Mutating a two-helix minibinder against a GIY-YIG domain-containing protein

The site on this GIY-YIG domain-containing protein from Actinomycetes posed a problem of mixed chemistry. Its helices, strands and loops placed aromatic and aliphatic side chains among charged ones, so a binder had to cover greasy surface while accommodating the polar groups beside it.

Target sequence: MPGRRYLLTSWLVRAMIPEHTIGTYTLWAPDAPIYIGRSDTCLRRRLIEHTATWAPDTRFTFDVSRTAQDAFAMECSLFHALGDSTSNVEHPPRASRSDPACPFCRSTVTAILDNRLTQGMNQ

Starting binder, 67 residues in two helices: SSIEEDVEEIREMNREVLRIARKVLRMIAEGAPKSEIRKALSYLKEKEEELKAFLAKVREKLRRRRQ

Structure prediction before any mutation:
Amino acid sequence: MPGRRYLLTSWLVRAMIPEHTIGTYTLWAPDAPIYIGRSDTCLRRRLIEHTATWAPDTRFTFDVSRTAQDAFAMECSLFHALGDSTSNVEHPPRASRSDPACPFCRSTVTAILDNRLTQGMNQ
Amino acid sequence: SSIEEDVEEIREMNREVLRIARKVLRMIAEGAPKSEIRKALSYLKEKEEELKAFLAKVREKLRRRRQ
């Protein structure tokens, strides 16, 4: 089930996450979240790479997304809630410079929709 | 609630905001009436504000733990 903390091992990552899946993840020490990330191409590969980096008792939770833009928005939400408590140094980068920016720094997703609707409806 | 539960709530709330945003974009693309688009956009803004408030609440909970 998404949301359950699984031990960060290659076996469990392969069992839980299909190949070529876009999504986000949180890494957990026993008492706290320690890292937030996403993959725009293969969540399985990204989490397997992490198995070599973190302490053996590290766990993960994850979420699957339909698009890289959705994964970016989810990663931004997690970062704005948890980022002061994790080892993340920088705000998540957009998948592409043409994609909407983080909705929580400047409300960009809603602002873009508002601009399109305002221009279309007020004209 | 535990931080783990809060993270799951963040994911659920974020999915809902994204679902509504996609609905609004679809309504625009299909030429829905402006009044319907405005209602959907207002609802999207309401849900986005709820998410932002919850993110701030979780952030503050974690800050208090560090004291």

Every structure and binding outcome here was computed, not measured, and is at best a reasonable estimate. All mutations were in the binder, and each candidate was built on and compared with the best design so far, called the template.

1. L51R put a charged side chain in helix 2, where leucine had rested against target F104. Predicted binding was greatly reduced, and the template was kept. No reliable pose emerged, but a plausible explanation is that arginine suited this nonpolar contact poorly, since its charge is costly to shield from water.

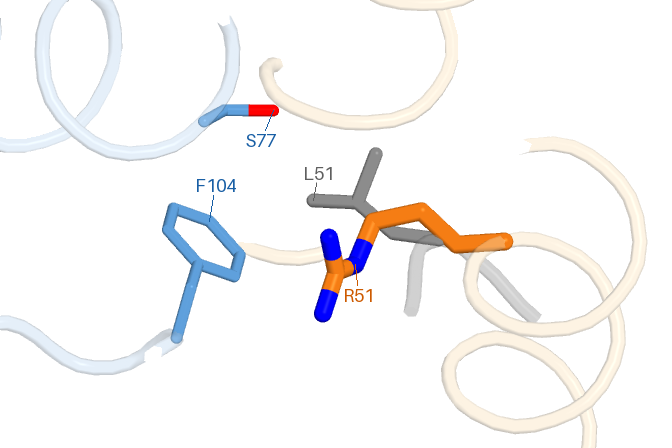
L51R near target S77 and F104, with the old side chain in gray, the new one in orange and target residues in blue. Here and below, any dashes link polar atoms that lie close in one sampled model; a bond that most other predictions lack is treated as absent in the text.

2. E4P/L25S altered two sites in helix 1. E4 had packed against target R5 and W28 and formed a salt bridge with R5, while L25 had only grazed target R116. The pair improved predicted binding and became the template. P4 kept the packing without the salt bridge, S25 made no lasting contact, and binder R11 gained a salt bridge to target D63. Proline is often tolerated in a helix's first turn and may have suited the tryptophan, but neither mutation was tested alone.

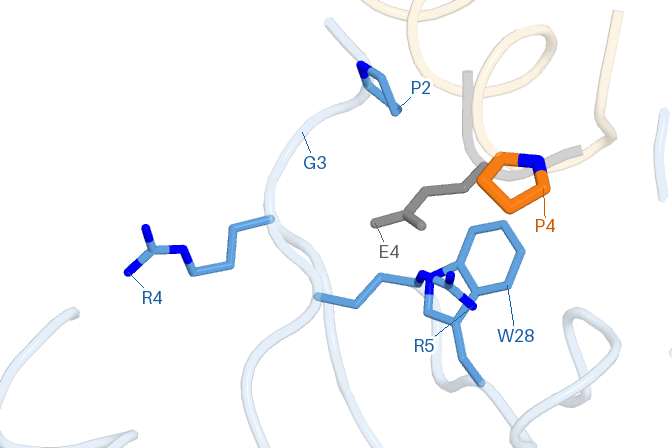
E4P beside target P2, G3, R4, R5 and W28.

3. I10R/L41A changed I10, which had touched target S77, and L41, which had touched target L117. Predicted binding fell sharply, so both were discarded. The complex was too uncertain to show new contacts. Either the added charge or the loss of leucine's nonpolar bulk could have been responsible.

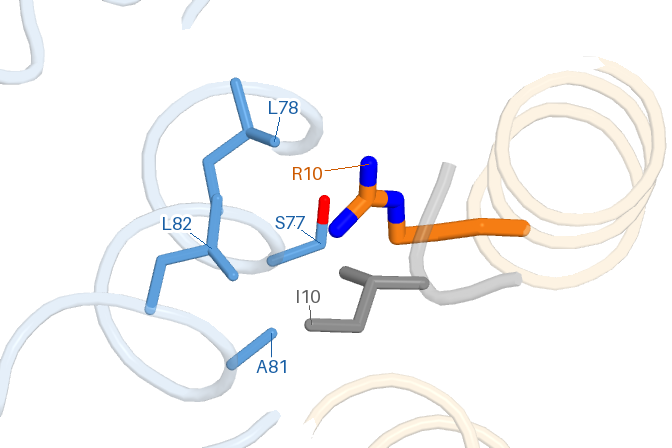
I10R near target S77, L78, A81 and L82.

4. I3R/P4Q replaced the residues lying against target W28, with I3 also touching target P33 and P4 touching target R5. The result was a large reduction in predicted binding, and the template stayed. R3 left W28 for target A32 while keeping P33, and Q4 added hydrogen bonds to target R5 and the G3 backbone. Far away, binder R66 lost target D84 and S85. The new polar bonds perhaps could not repay the loss of nonpolar cover on the tryptophan, though the two effects were not separated.

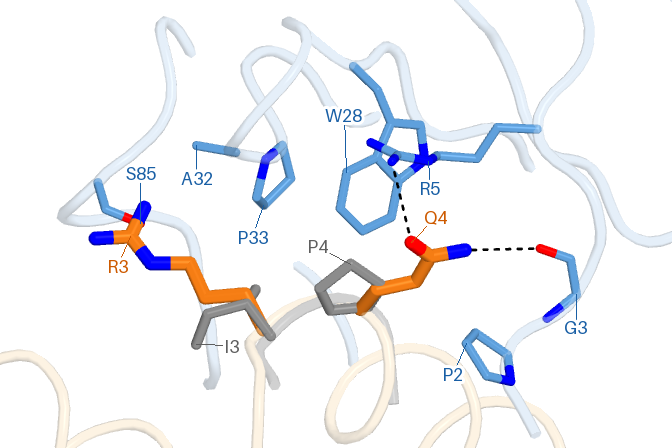
I3R/P4Q with target residues including G3, R5, W28, A32 and P33.

5. R59M removed a helix 2 arginine that had packed on target A81 and formed a salt bridge with target D84. Predicted binding was much reduced, and the candidate was dropped. M59 merely brushed target H80 and A81. Methionine is long but neutral, so the missing charge pair was a likely cause.

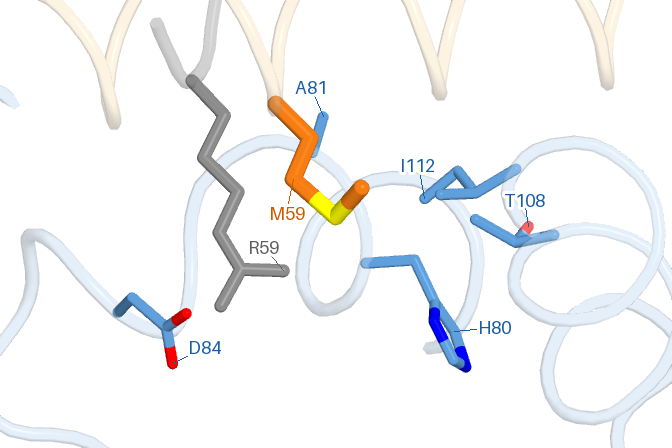
R59M near target H80, A81 and D84.

6. K52I/L55I placed isoleucines at two positions touching target F104, of which L55 had also contacted target S77 and A81. Predicted binding was essentially unchanged, as was the template. Both new residues kept those partners, and I55 also reached target H80. Similar nonpolar packing apparently served about as well.

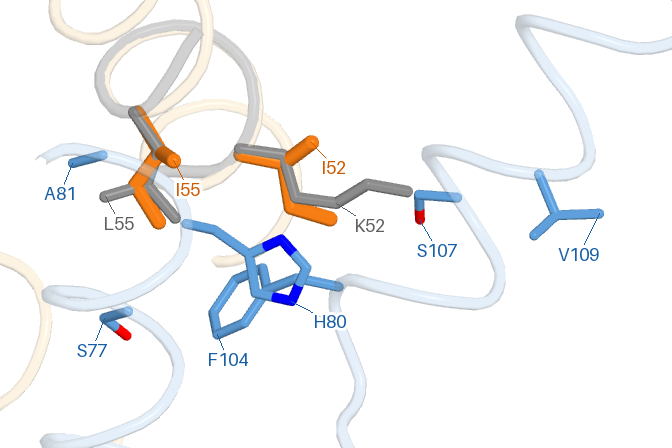
K52I/L55I around target S77, H80, A81 and F104.

7. R11V/R59V shortened two arginines. R11 had touched target M74, paired with target D63 and hydrogen-bonded to the target F62 backbone; R59 had contacted target A81 and D84. This candidate reduced predicted binding heavily and was set aside. The pose shifted, and the valines retained packing but no polar bonds. Losing the D84 salt bridge might have been enough, as candidate 5 suggested, so the effect of R11V remained unknown.

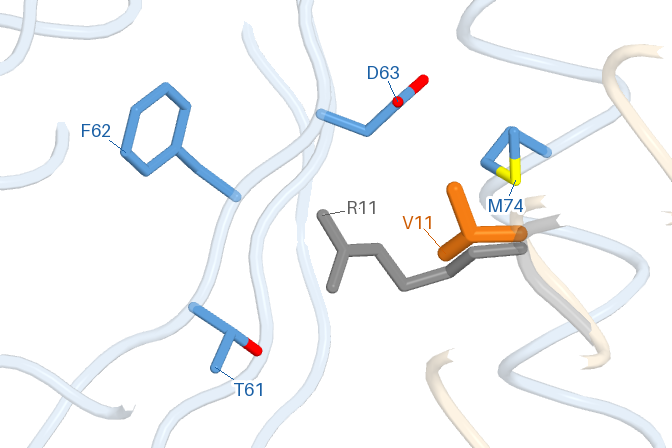
R11V beside target T61, F62, D63 and M74.

8. L55F introduced an aromatic ring where leucine had met target S77, A81 and F104. There was no appreciable change in predicted binding, and leucine was retained. F55 held the same partners and added target H80, as isoleucine had. The position seemed to accept several hydrophobic shapes without rewarding extra bulk.

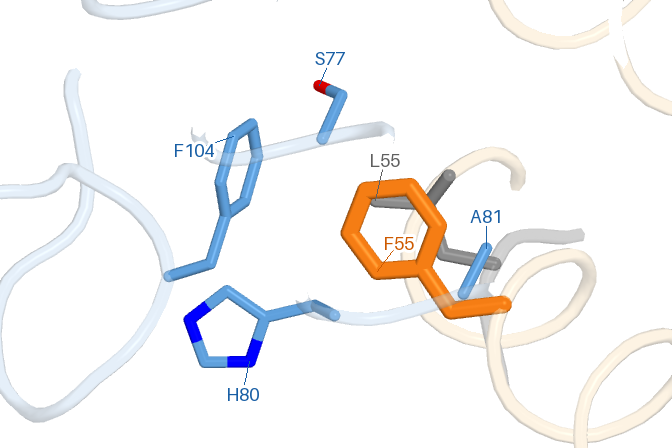
L55F among target S77, H80, A81 and F104.

9. E8L/N14Y exchanged two polar residues of helix 1. E8 had touched target P2 and hydrogen-bonded to the target G3 backbone, while N14 had packed on target M74 and hydrogen-bonded to target S77. A steep reduction in predicted binding ruled the pair out. No dependable pose was found. Tyrosine may have been too large for the asparagine's place, but leucine's inability to form a side-chain hydrogen bond could also have mattered.

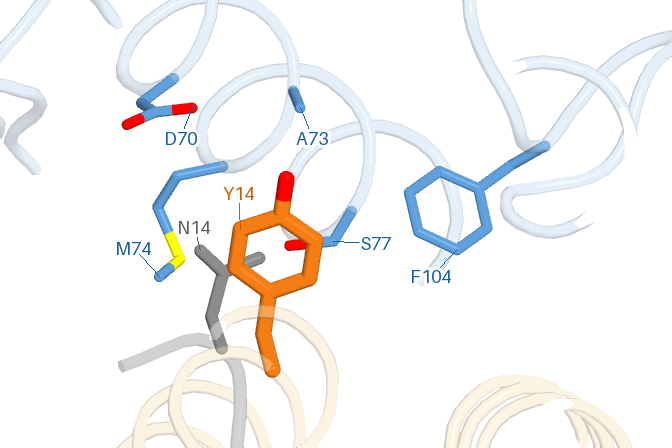
N14Y near target D70, A73, M74, S77 and F104.

10. A29D added a negative charge to helix 1, at an alanine with no persistent target contact. Predicted binding improved, making this the new template. D29 formed a salt bridge with target R116, binder S25 gained a hydrogen bond to the same arginine, and binder V24 came against target L113. The new charge pair probably helped secure this end of the helix.

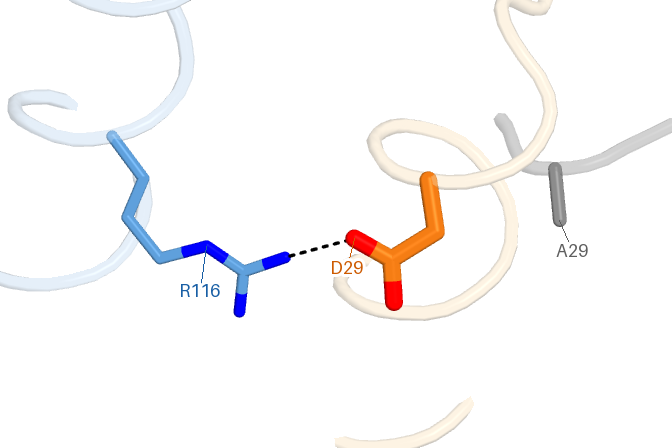
A29D and target R116.

11. R11Q substituted a neutral amide for the arginine that had touched target M74 and bonded to target D63 and the F62 backbone. With this mutation predicted binding was improved, and it was carried forward. Q11 packed on D63 and M74, but the salt bridge and hydrogen bond were gone, so the contacts did not explain the gain. Binder R15 also paired with D63, which may have made a second positive charge unnecessary.

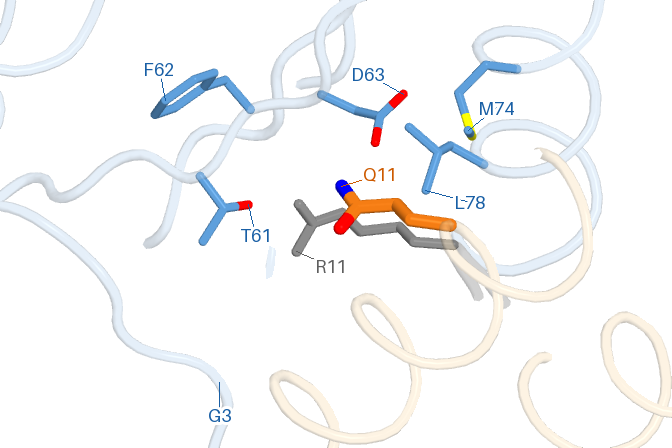
R11Q with target residues including T61, F62, D63 and M74.

12. K45S trimmed a helix 2 lysine that had leaned on target T110. Predicted binding stayed about level, and the mutation was not adopted. S45 scarcely reached the threonine, suggesting that the lysine's contact had contributed little.

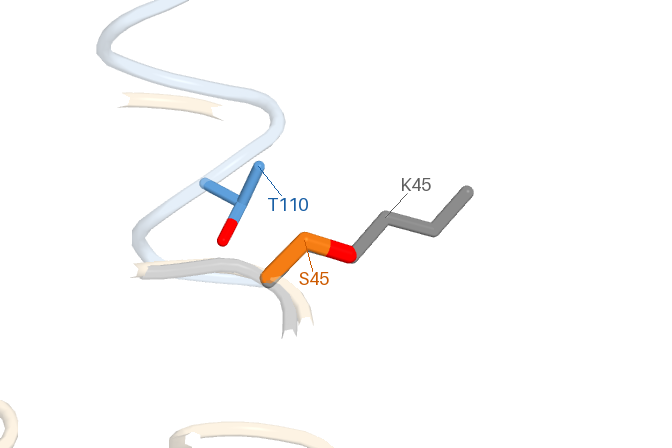
K45S beside target T110.

13. V24A shrank the valine packed against target L113. Predicted binding was effectively unchanged, so the template kept valine. A24 made only a glancing contact, and binder R38 lost its salt bridge to target D114. Gains elsewhere, including binder L44 against target V109, may have compensated.

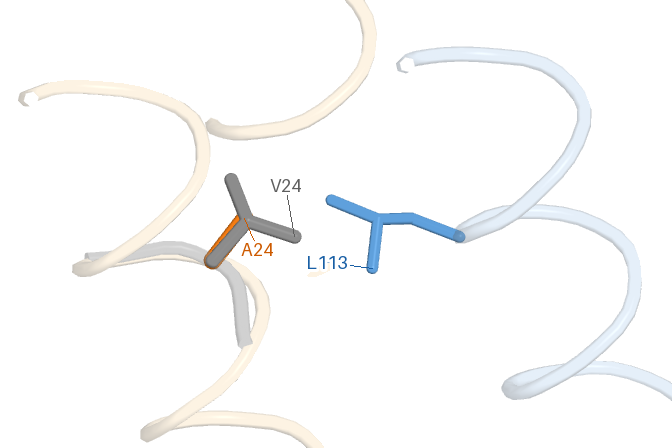
V24A beside target L113.

14. R59K exchanged one basic residue for another at the contact with target A81 and D84. This left predicted binding much the same, and arginine stayed. K59 preserved both the packing and the salt bridge. Set beside methionine and valine, lysine supported the inference that positive charge mattered more here than arginine's particular shape.

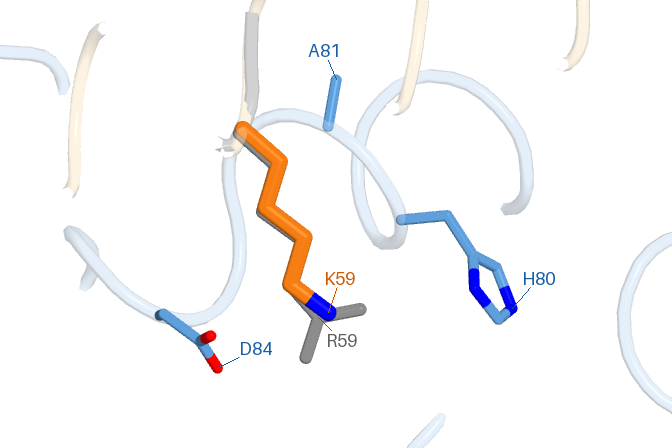
R59K near target H80, A81 and D84.

15. E48D took one methylene from a helix 2 glutamate. E48 had packed on target T108 and V109 and hydrogen-bonded to the backbone of target V109 and T110, as well as the T110 side chain. Predicted binding was reduced, and glutamate was kept. D48 only skimmed target S107 and T110, while binder I28 lost target L113 and L117. Aspartate had the same charge but was probably too short to reach the exposed backbone groups at the start of this target helix.

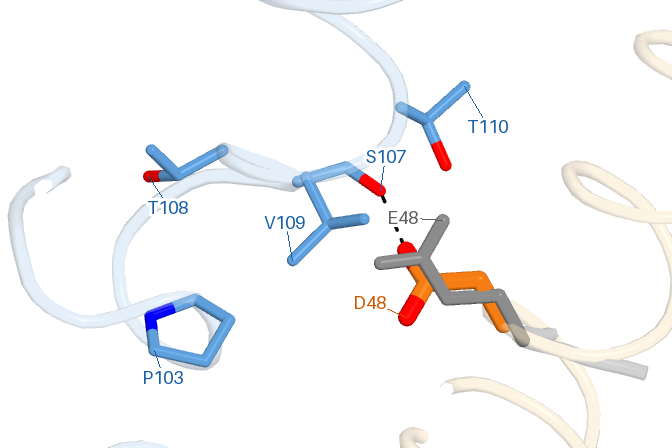
E48D near target S107, T108, V109 and T110.

16. R22K replaced an arginine that had formed a salt bridge with target D70 while lying against the like-charged target R66. No real difference in predicted binding followed, and the template stood. K22 lost the packing on R66 but kept both the salt bridge and the nearby like charge, which presumably left the balance intact.

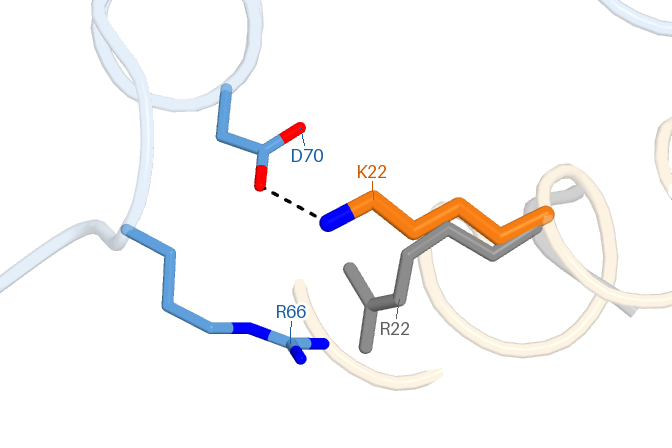
R22K with target R66 and D70.

The best design was candidate 11, carrying E4P/R11Q/L25S/A29D. Its predicted binding was greatly improved over the start, and its interface was modelled with confidence.

Final sequence: SSIPEDVEEIQEMNREVLRIARKVSRMIDEGAPKSEIRKALSYLKEKEEELKAFLAKVREKLRRRRQ

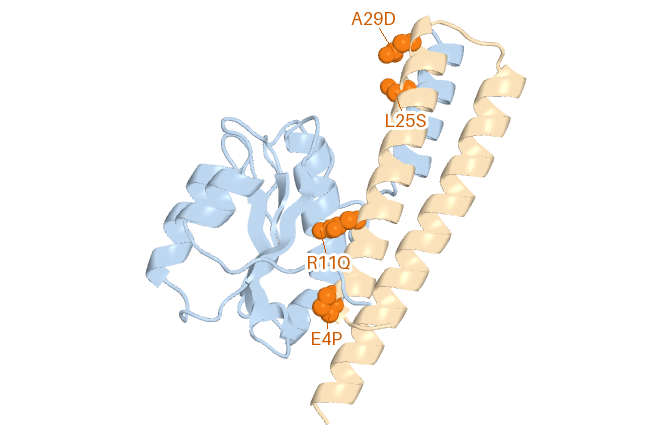
The final complex, with the target in pale blue, the binder in pale orange and side chains that differ from the start as orange spheres.

Overall, the predictions favored nonpolar packing held in place by well-positioned polar groups. The clearest preferences in the binder were leucine over arginine at 51 against target F104, a positive charge at 59 for target D84, glutamate's reach at 48 toward target V109 and T110, aspartate at 29 for target R116, and glutamine over arginine at 11 beside target D63 and M74. Paired mutations gave weaker support for I3 and P4 on target W28, I10 and N14 at target S77, E8 by target G3, and L41 on the target helix bearing L113 and L117. Position 55 accepted varied hydrophobic residues, 22 took either arginine or lysine, and 24 and 45 tolerated smaller side chains. The changes to avoid, by these predictions, were putting charge into nonpolar contacts, neutralizing position 59 and shortening E48.